Biochemist: How does a small helical binder grip a surface where arginines crowd around exposed methionines and aromatic rings? The target is a LAGLIDADG homing endonuclease domain-containing protein from Actinomadura.

Target sequence: MTVRPPVPPFSERDYTRGLVDADGSLGFTARGYPFIGFTTASSAMIEYFCEKVFEVTGRQRVVNRNKRDGVYNLMVTMEAALEMADWMYYKDCLALERKAARAVSISTWSRPPGMRARSARRRWTEAEDAAIWSMTIPDAAQSLGRTEKSIQMRRWMLQGTHGKQPGASR

Starting binder, our first template: MLTFDEVFKSLVYDEEAAQNARNEEEYEEIEEGYIERFKSLSKEEQRELADVAYEMGFDDHADVLWGEINQ

This is the structural model for those sequences.
């Protein structure tokens, strides 16, 4: 039987929290990284949950059915977990006591100084993705101001399932 | 001995697995695996790989790798 989300209007914060209370988990890994997990047999439910993760955090997720147990599993980590926990487990919400306490811990997590990433690195654009097929790797690196390894790995990704290349057949 | 290319490709394959992990323990096993492979690279290659991961949008993995460089 395939479970589906309700037809709007409804409180999406309360509904999503109910999903995590019933079929999810929250906590920290051994390295101290916050996470939220969600498991379901329903393709409609995993699509809904991924949609909420994107709307709340901006993080896109693609989840395939796991052959080991025939269900969908999703793990959200770091700041995305913090944002989701804060959104779902807002002040005075109705929740399972243990999960609400873990959500508070996640919401107050702060990134250690040594982990701080330089966020100034430039994302790949569609124009760059198209351009790298018309040049040698050294020329593309010079032209785009990227390393040759960045060009090589981007080409590899665009040929695979992780990033479809526009115009690669040219 | 793993090359830069092999380590990066293994990280990309492990990204989906880590994000689809059933529980904390499975997530940690996948994470430790890619950290171990990452640390087999020279420090210069580690810095470049973390930067390349950021460029590709693997922010969570890149954050973890960058943290491992700066211990």
């Amino acid at each position: 039987m395939t479970v589906r989300p309700p037809v709007p209007p409804f409180s999406e914060r309360d509904y999503t929290r109910g999903l995590v209370d019933a079929d999810g988990s929250l906590g920290f890994t051994a390295r101290g990284y916050p996470f939220i997990g969600f498991t379901t047999a329903s393709s409609a439910m995993i699509e809904y949950f991924c949609e909420k993760v994107f709307e709340v955090t901006g993080r896109q997720r693609v989840v395939n059915r796991n052959k080991r147990d025939g269900v969908y599993n999703l793990m959200v980590t770091m700041e995305a977990a913090l944002e989701m926990a804060d959104w779902m487990y807002y002040k005075d919400c109705l929740a399972l006591e243990r999960k609400a306490a873990r959500a508070v811990s996640i919401s107050t997590w702060s990134r250690p100084p040594g982990m701080r990433a330089r966020s100034a690195r430039r994302r790949w654009t569609e124009a760059e993705d198209a351009a790298i097929w018309s040049m040698t790797i050294p020329d593309a690196a010079q032209s785009l101001g990227r390393t040759e390894k960045s060009i090589q790995m981007r080409r590899w990704m665009l040929q695979g399932t992780h990033g479809k290349q526009p115009g690669a057949s040219r | 001995m793993l090359t830069f290319d092999e380590v990066f490709k293994s990280l990309v394959y492990d990204e989906e697995a880590a994000q689809n992990a059933r529980n904390e323990e499975e997530y940690e096993e996948i994470e430790e695996g890619y950290i171990e492979r990452f640390k087999s690279l020279s420090k210069e290659e580690q810095r470049e790989l973390a930067d390349v991961a950021y460029e590709m949008g693997f922010d969570d993995h890149a954050d973890v790798l960058w943290g491992e460089i700066n211990q």

Structural biologist: It has to accommodate both charged and oily groups. Every structure we discuss, and every gain, loss or tie, is computed rather than measured.

Biochemist: Binder K9 rests on target W156, while Q19 hydrogen-bonds to target R61 and the M75 backbone. Is K9→H/Q19→E likely to harm binding?

Structural biologist: Yes, likely harmful, so the template stays. H9 keeps W156 and adds a hydrogen bond, but E19 exchanges both partners for target K164. That exchange may be the cost, though neither replacement is tested alone.

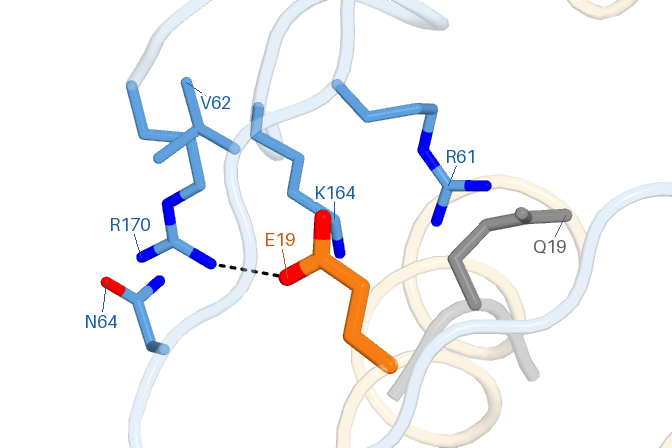
Q19→E with the old binder overlaid on the new pose: old side chain gray, new orange, and target residues, including R61 and K164, blue. Only one of the repeated predictions is pictured each time, with dashes for its possible hydrogen bonds; the text goes by what most predictions agree on, which may be fewer bonds.

Biochemist: Binder F4 touches target K149, K9 touches W156, Y27 covers T29, M75 and T77, and G57 grazes R123. What happens to affinity with F4→D/K9→F/Y27→V/G57→Q?

Structural biologist: Predicted affinity falls sharply, and the mutant is dropped. No reliable pose emerges, so blaming the loss of two aromatic contacts is only a guess.

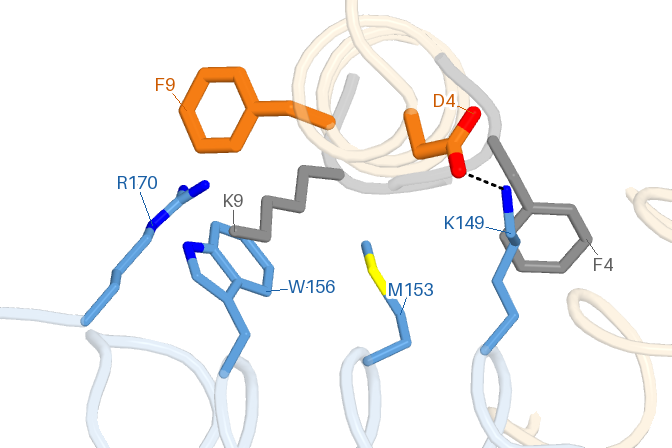
K9→F and F4→D, with target K149, M153 and W156.

Biochemist: Binder E55 pairs with target R146 and hydrogen-bonds to S150. Briefly: E55→D and binding?

Structural biologist: Essentially no predicted effect, and E55 stays. Aspartate still reaches R146 and bonds to the target backbone at R122 and W124, suggesting that a shorter acid suffices.

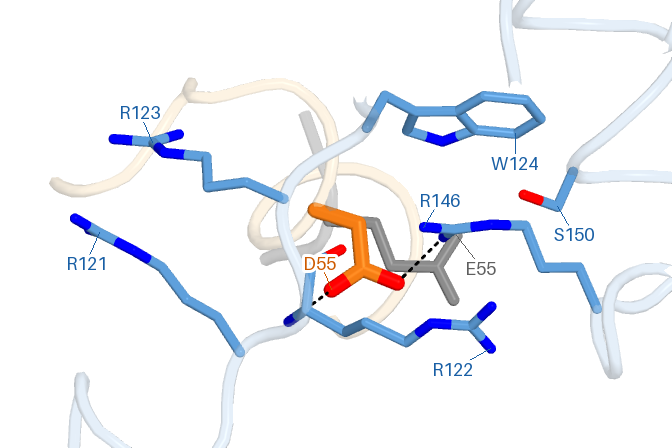
E55→D, with target R122, W124, R146 and S150.

Biochemist: Binder F8 lies against target M153, W156 and M157, and E26 pairs with target R68. Is F8→M/E26→R likely to hurt binding?

Structural biologist: Yes, it probably does, and neither is kept. M8 retains only M153, and R26 has no stable partner. Reduced hydrophobic coverage, the lost salt bridge or both could be responsible.

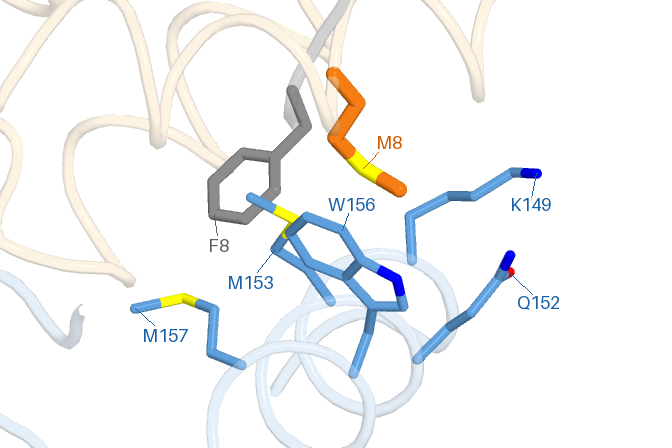
F8→M, with target M153, W156 and M157.

Biochemist: D63, in the binder's fourth helix, pairs with target R111 and sits near E79. What does D63→S do to affinity?

Structural biologist: Predicted affinity rises, and this mutant becomes the template. Serine hydrogen-bonds to R111 and touches target M115. It plausibly relieves repulsion from E79 while preserving a polar link to the arginine.

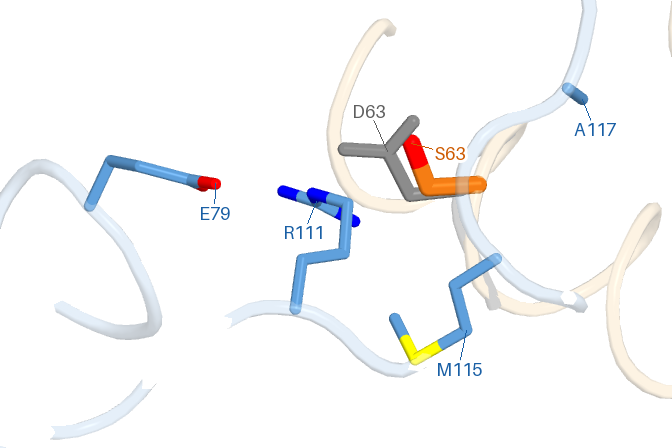
D63→S, with target E79, R111 and M115.

Biochemist: Next door, binder V64 leans on target Y33. Briefly: V64→I and binding?

Structural biologist: No real change is predicted, so valine stays. Isoleucine also reaches target M78, but the extra carbon apparently adds little.

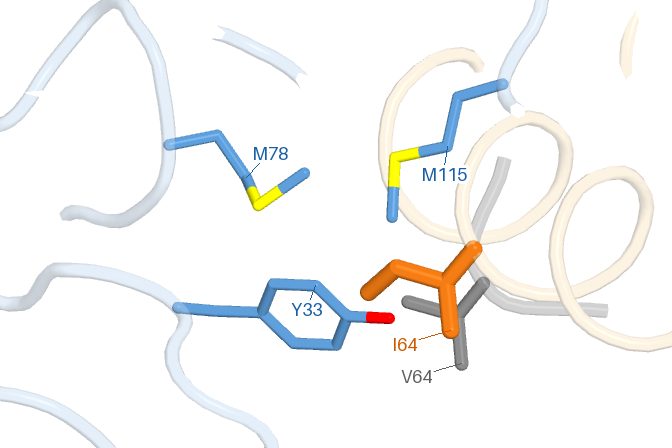
V64→I, with target Y33 and M78.

Biochemist: In this template, E16 has no lasting contact, while Q19 meets target R61 and M75. Is E16→K/Q19→N likely to harm binding?

Structural biologist: No, likely neutral, and the template stands. K16 just brushes target N64. N19 keeps the R61 contact and the M75 hydrogen bond, which joins two backbones and so presumably tolerates a shorter amide.

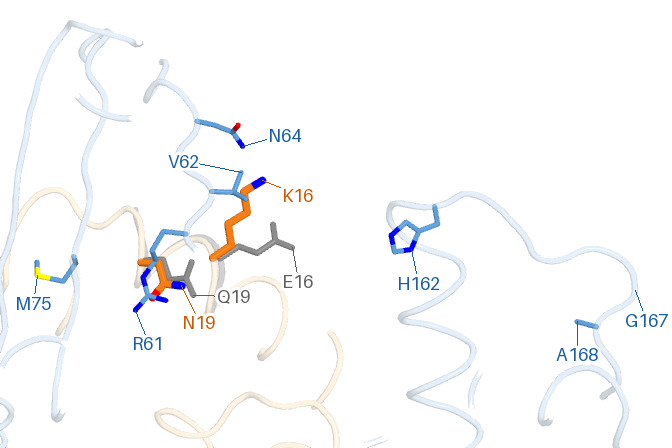
Q19→N and E16→K, with target R61, N64 and M75.

Biochemist: Binder I35 contacts target R31, and Y54 contacts target A117. What happens to affinity with I35→L/Y54→W?

Structural biologist: Computed affinity holds steady, and neither is adopted. L35 scarcely reaches R31, while the larger W54 ring adds target R121. A small loss and gain may cancel.

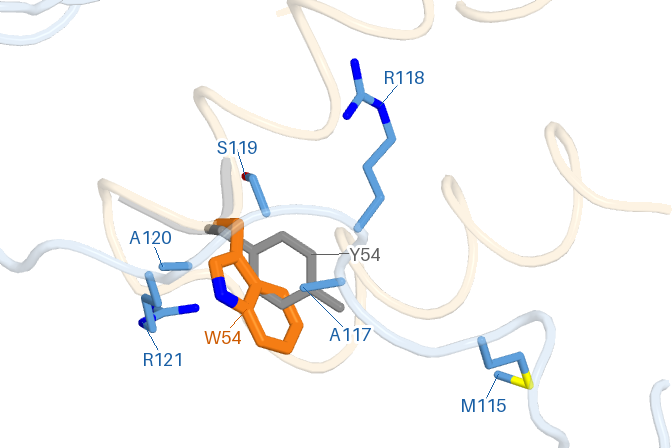
Y54→W, with target A117 and R121.

Biochemist: Binder E48 hydrogen-bonds to target T147, and E68 forms a salt bridge with target R31. Briefly: E48→I/E68→A and binding?

Structural biologist: No appreciable effect is predicted, so both glutamates remain. I48 settles against target K149, and A68 loses contact. Those polar links may be dispensable, or offset by a new bridge from binder D60 to target R61.

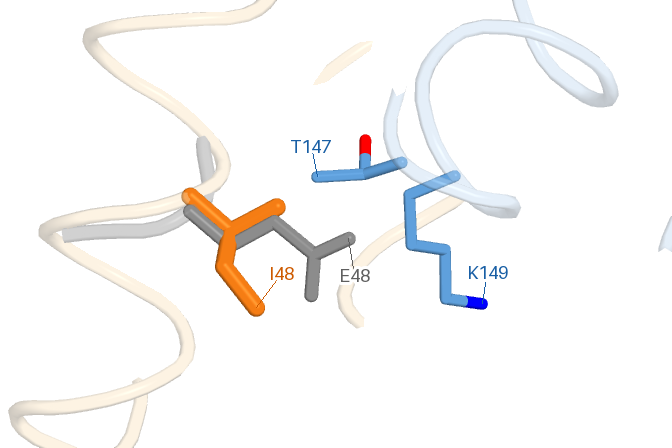
E48→I, with target T147 and K149.

Biochemist: Binder Q19 meets target R61 and M75, and E31 pairs with target R31 and touches Y33. Binder M56 sits among target W124, M153, R154 and M157, while G67 skims G114 and M115. Is Q19→N/E31→V/M56→F/G67→E likely to harm binding?

Structural biologist: No, likely beneficial, and all four enter the template. F56 keeps methionine's neighbours, perhaps filling the space better with its rigid ring. E67 hydrogen-bonds to target Y33, lies against M115 and makes a backbone bond with G114. N19 preserves its contacts, while V31 hardly reaches R31. Binder positions 56 and 67 are plausible contributors, but the credit cannot be divided.

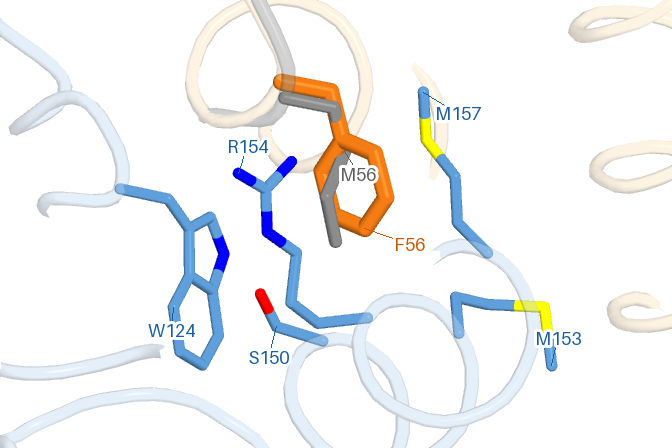
M56→F, with target W124, M153, R154 and M157.

Biochemist: Binder F8 now touches target M153, and Y13 touches W156. Binder E28 hydrogen-bonds to target T29 and the A30 and R31 backbone, and E67 to Y33 and G114. What happens to affinity with F8→Y/Y13→F/E28→Y/E67→A?

Structural biologist: Modelled affinity falls steeply, so the template is unchanged. Y8 and F13 keep their partners, with Y8 adding target K149. Y28 lies on T29 and T77, and A67 on M115, both without the former hydrogen bonds. Losing those bonds is my suspicion, though four replacements blur the cause.

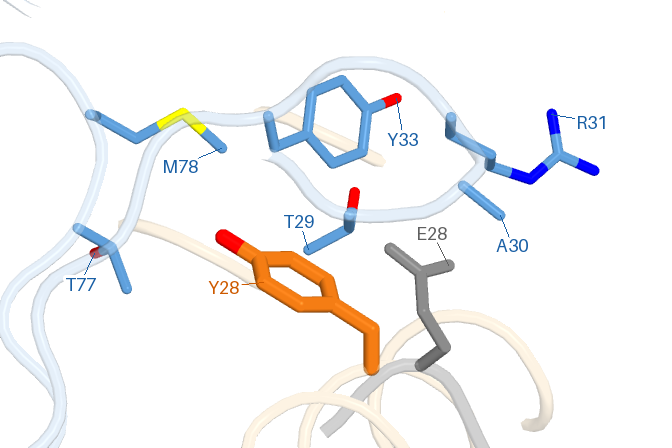
E28→Y, with target T29, A30, R31 and T77.

Biochemist: Binder E24 rests on target F35, and E28 holds that same T29 to R31 stretch. Briefly: E24→H/E28→D and binding?

Structural biologist: About the same, by prediction, and the mutant is set aside. H24 keeps F35, and D28 still bonds to the A30 backbone. A shorter carboxylate seems adequate for that loop.

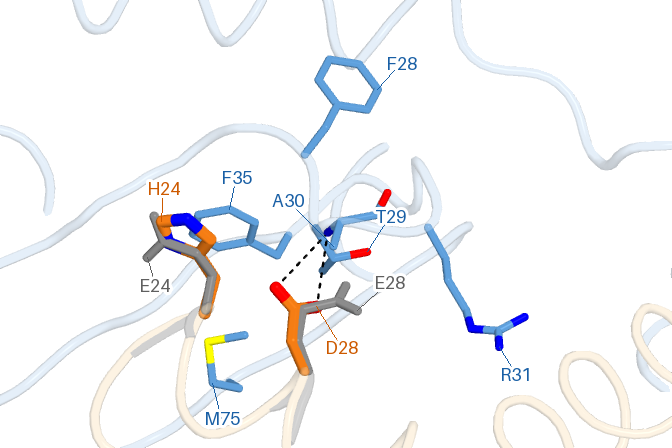
E28→D and E24→H, with target T29, A30, R31 and F35.

Biochemist: Binder E32 pairs with target R31. Binder E55 bridges target R121 and R146 and hydrogen-bonds to S150 and the W124 backbone. Is E32→R/E55→M likely to be harmful to binding?

Structural biologist: Yes, likely harmful, so both acids stay. R32 finds no steady partner, and M55 makes only glancing contacts. Removing negative charge beside arginines probably explains it, although the two shares are unknown.

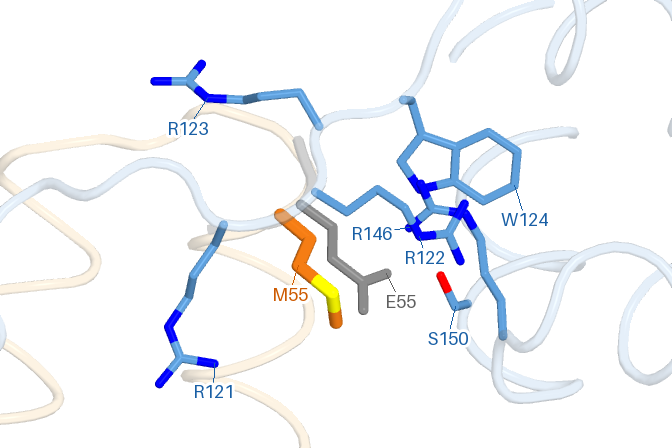
E55→M, with target R121, W124, R146 and S150.

Biochemist: Binder K9 touches target M153 and W156, N23 grazes M75, and E28 grips the A30 loop. Binder D60 pairs with target R59 and hydrogen-bonds to T77. What happens to affinity with K9→A/N23→Q/E28→F/D60→E?

Structural biologist: Predicted affinity drops a long way, and nothing carries forward. The binder shifts its pose. A9 keeps only W156, and Q23 brushes target N73. F28 lies on T29, F35 and M75 without hydrogen bonds, while E60 touches Y33 and T77 without the salt bridge. The lost polar links may have helped hold the binder in register.

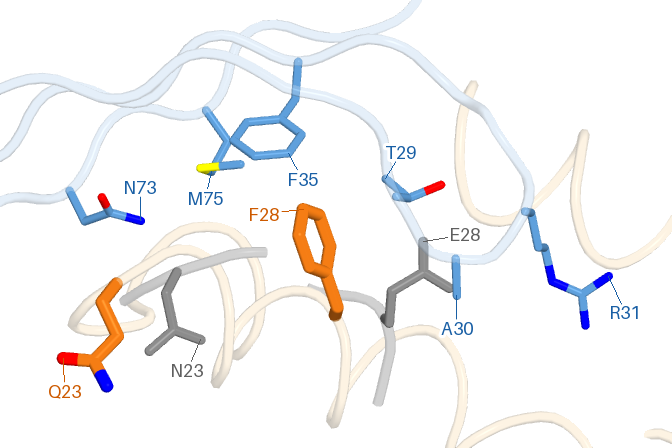
E28→F and N23→Q, with target T29, F35, N73 and M75.

Biochemist: Binder E16 currently hydrogen-bonds to target N64, and E24 contacts target F35. Briefly: E16→K/E24→H and binding?

Structural biologist: It is predicted to improve, making this the template. K16 only skims N64, and H24 stays on F35, so local contacts do not explain the gain. Farther away, binder E48 gains a bridge to target R121, while N19 and N20 lose contacts. Both replacements appeared earlier in neutral mutants, so context may matter.

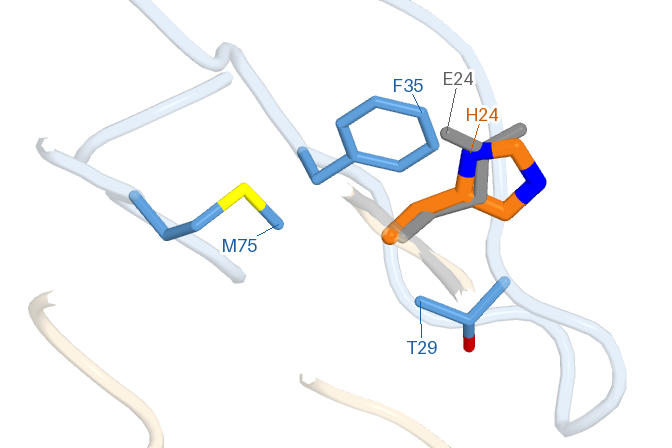
E24→H, with target T29, F35 and M75.

Biochemist: Binder F56 nestles among target W124, M153, R154 and M157. Is F56→T likely to harm binding?

Structural biologist: Yes, weaker binding is expected, and phenylalanine stays. Threonine reaches only M157. This lone replacement suggests that the patch needs a large hydrophobic side chain.

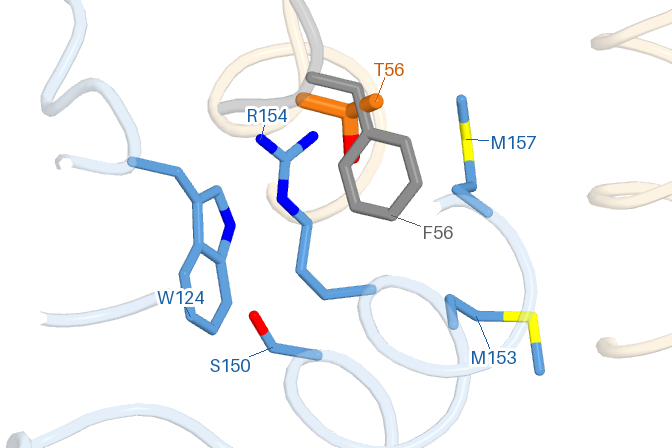
F56→T, with target W124, M153, R154 and M157.

Biochemist: Which design comes out best overall?

Structural biologist: The one carrying E16→K/Q19→N/E24→H/E31→V/M56→F/D63→S/G67→E. Its predicted binding is far better than the starting binder's, and its interface is confidently modelled.

Final sequence: MLTFDEVFKSLVYDEKAANNARNHEEYEEIVEGYIERFKSLSKEEQRELADVAYEFGFDDHASVLWEEINQ

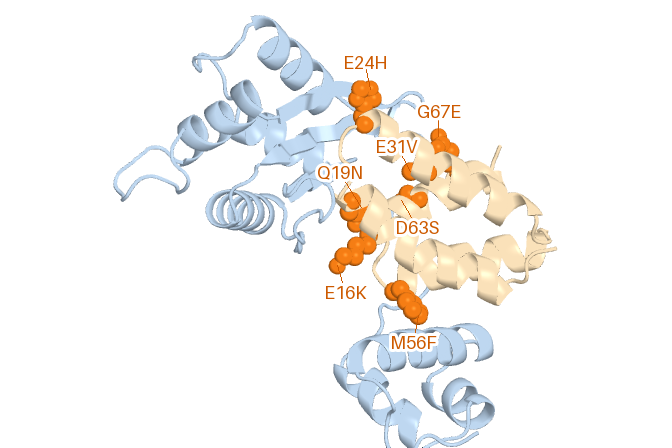
The final complex, with the target pale blue, the binder pale orange and side chains that differ from the start as orange spheres.

Biochemist: So what does this target want from a binder?

Structural biologist: The predictions favor hydrophobic coverage of the target helix bearing M153, W156 and M157. The clearest case is a bulky side chain such as phenylalanine at binder position 56, alongside F4, F8, V12 and Y13. Binder Y27 covers a second patch around target M75, though it is never replaced alone.

They also favor well-placed acids on the binder: glutamate or aspartate at 28 for the target's A30 loop and at 55 for R146, with E32 facing target R31 and D60 facing R59. At binder position 63, near target E79, neutral serine does better than aspartate. Glutamate at 67 offers a hydrogen bond to target Y33, while 48 and 68 tolerate losing their charges together.

They argue against a small polar residue at 56. Less certainly, because those replacements come in groups, they also disfavor aromatic rings at 28, stripping the rings from 4, 8 and 27, and removing the acids at 32 and 55 together.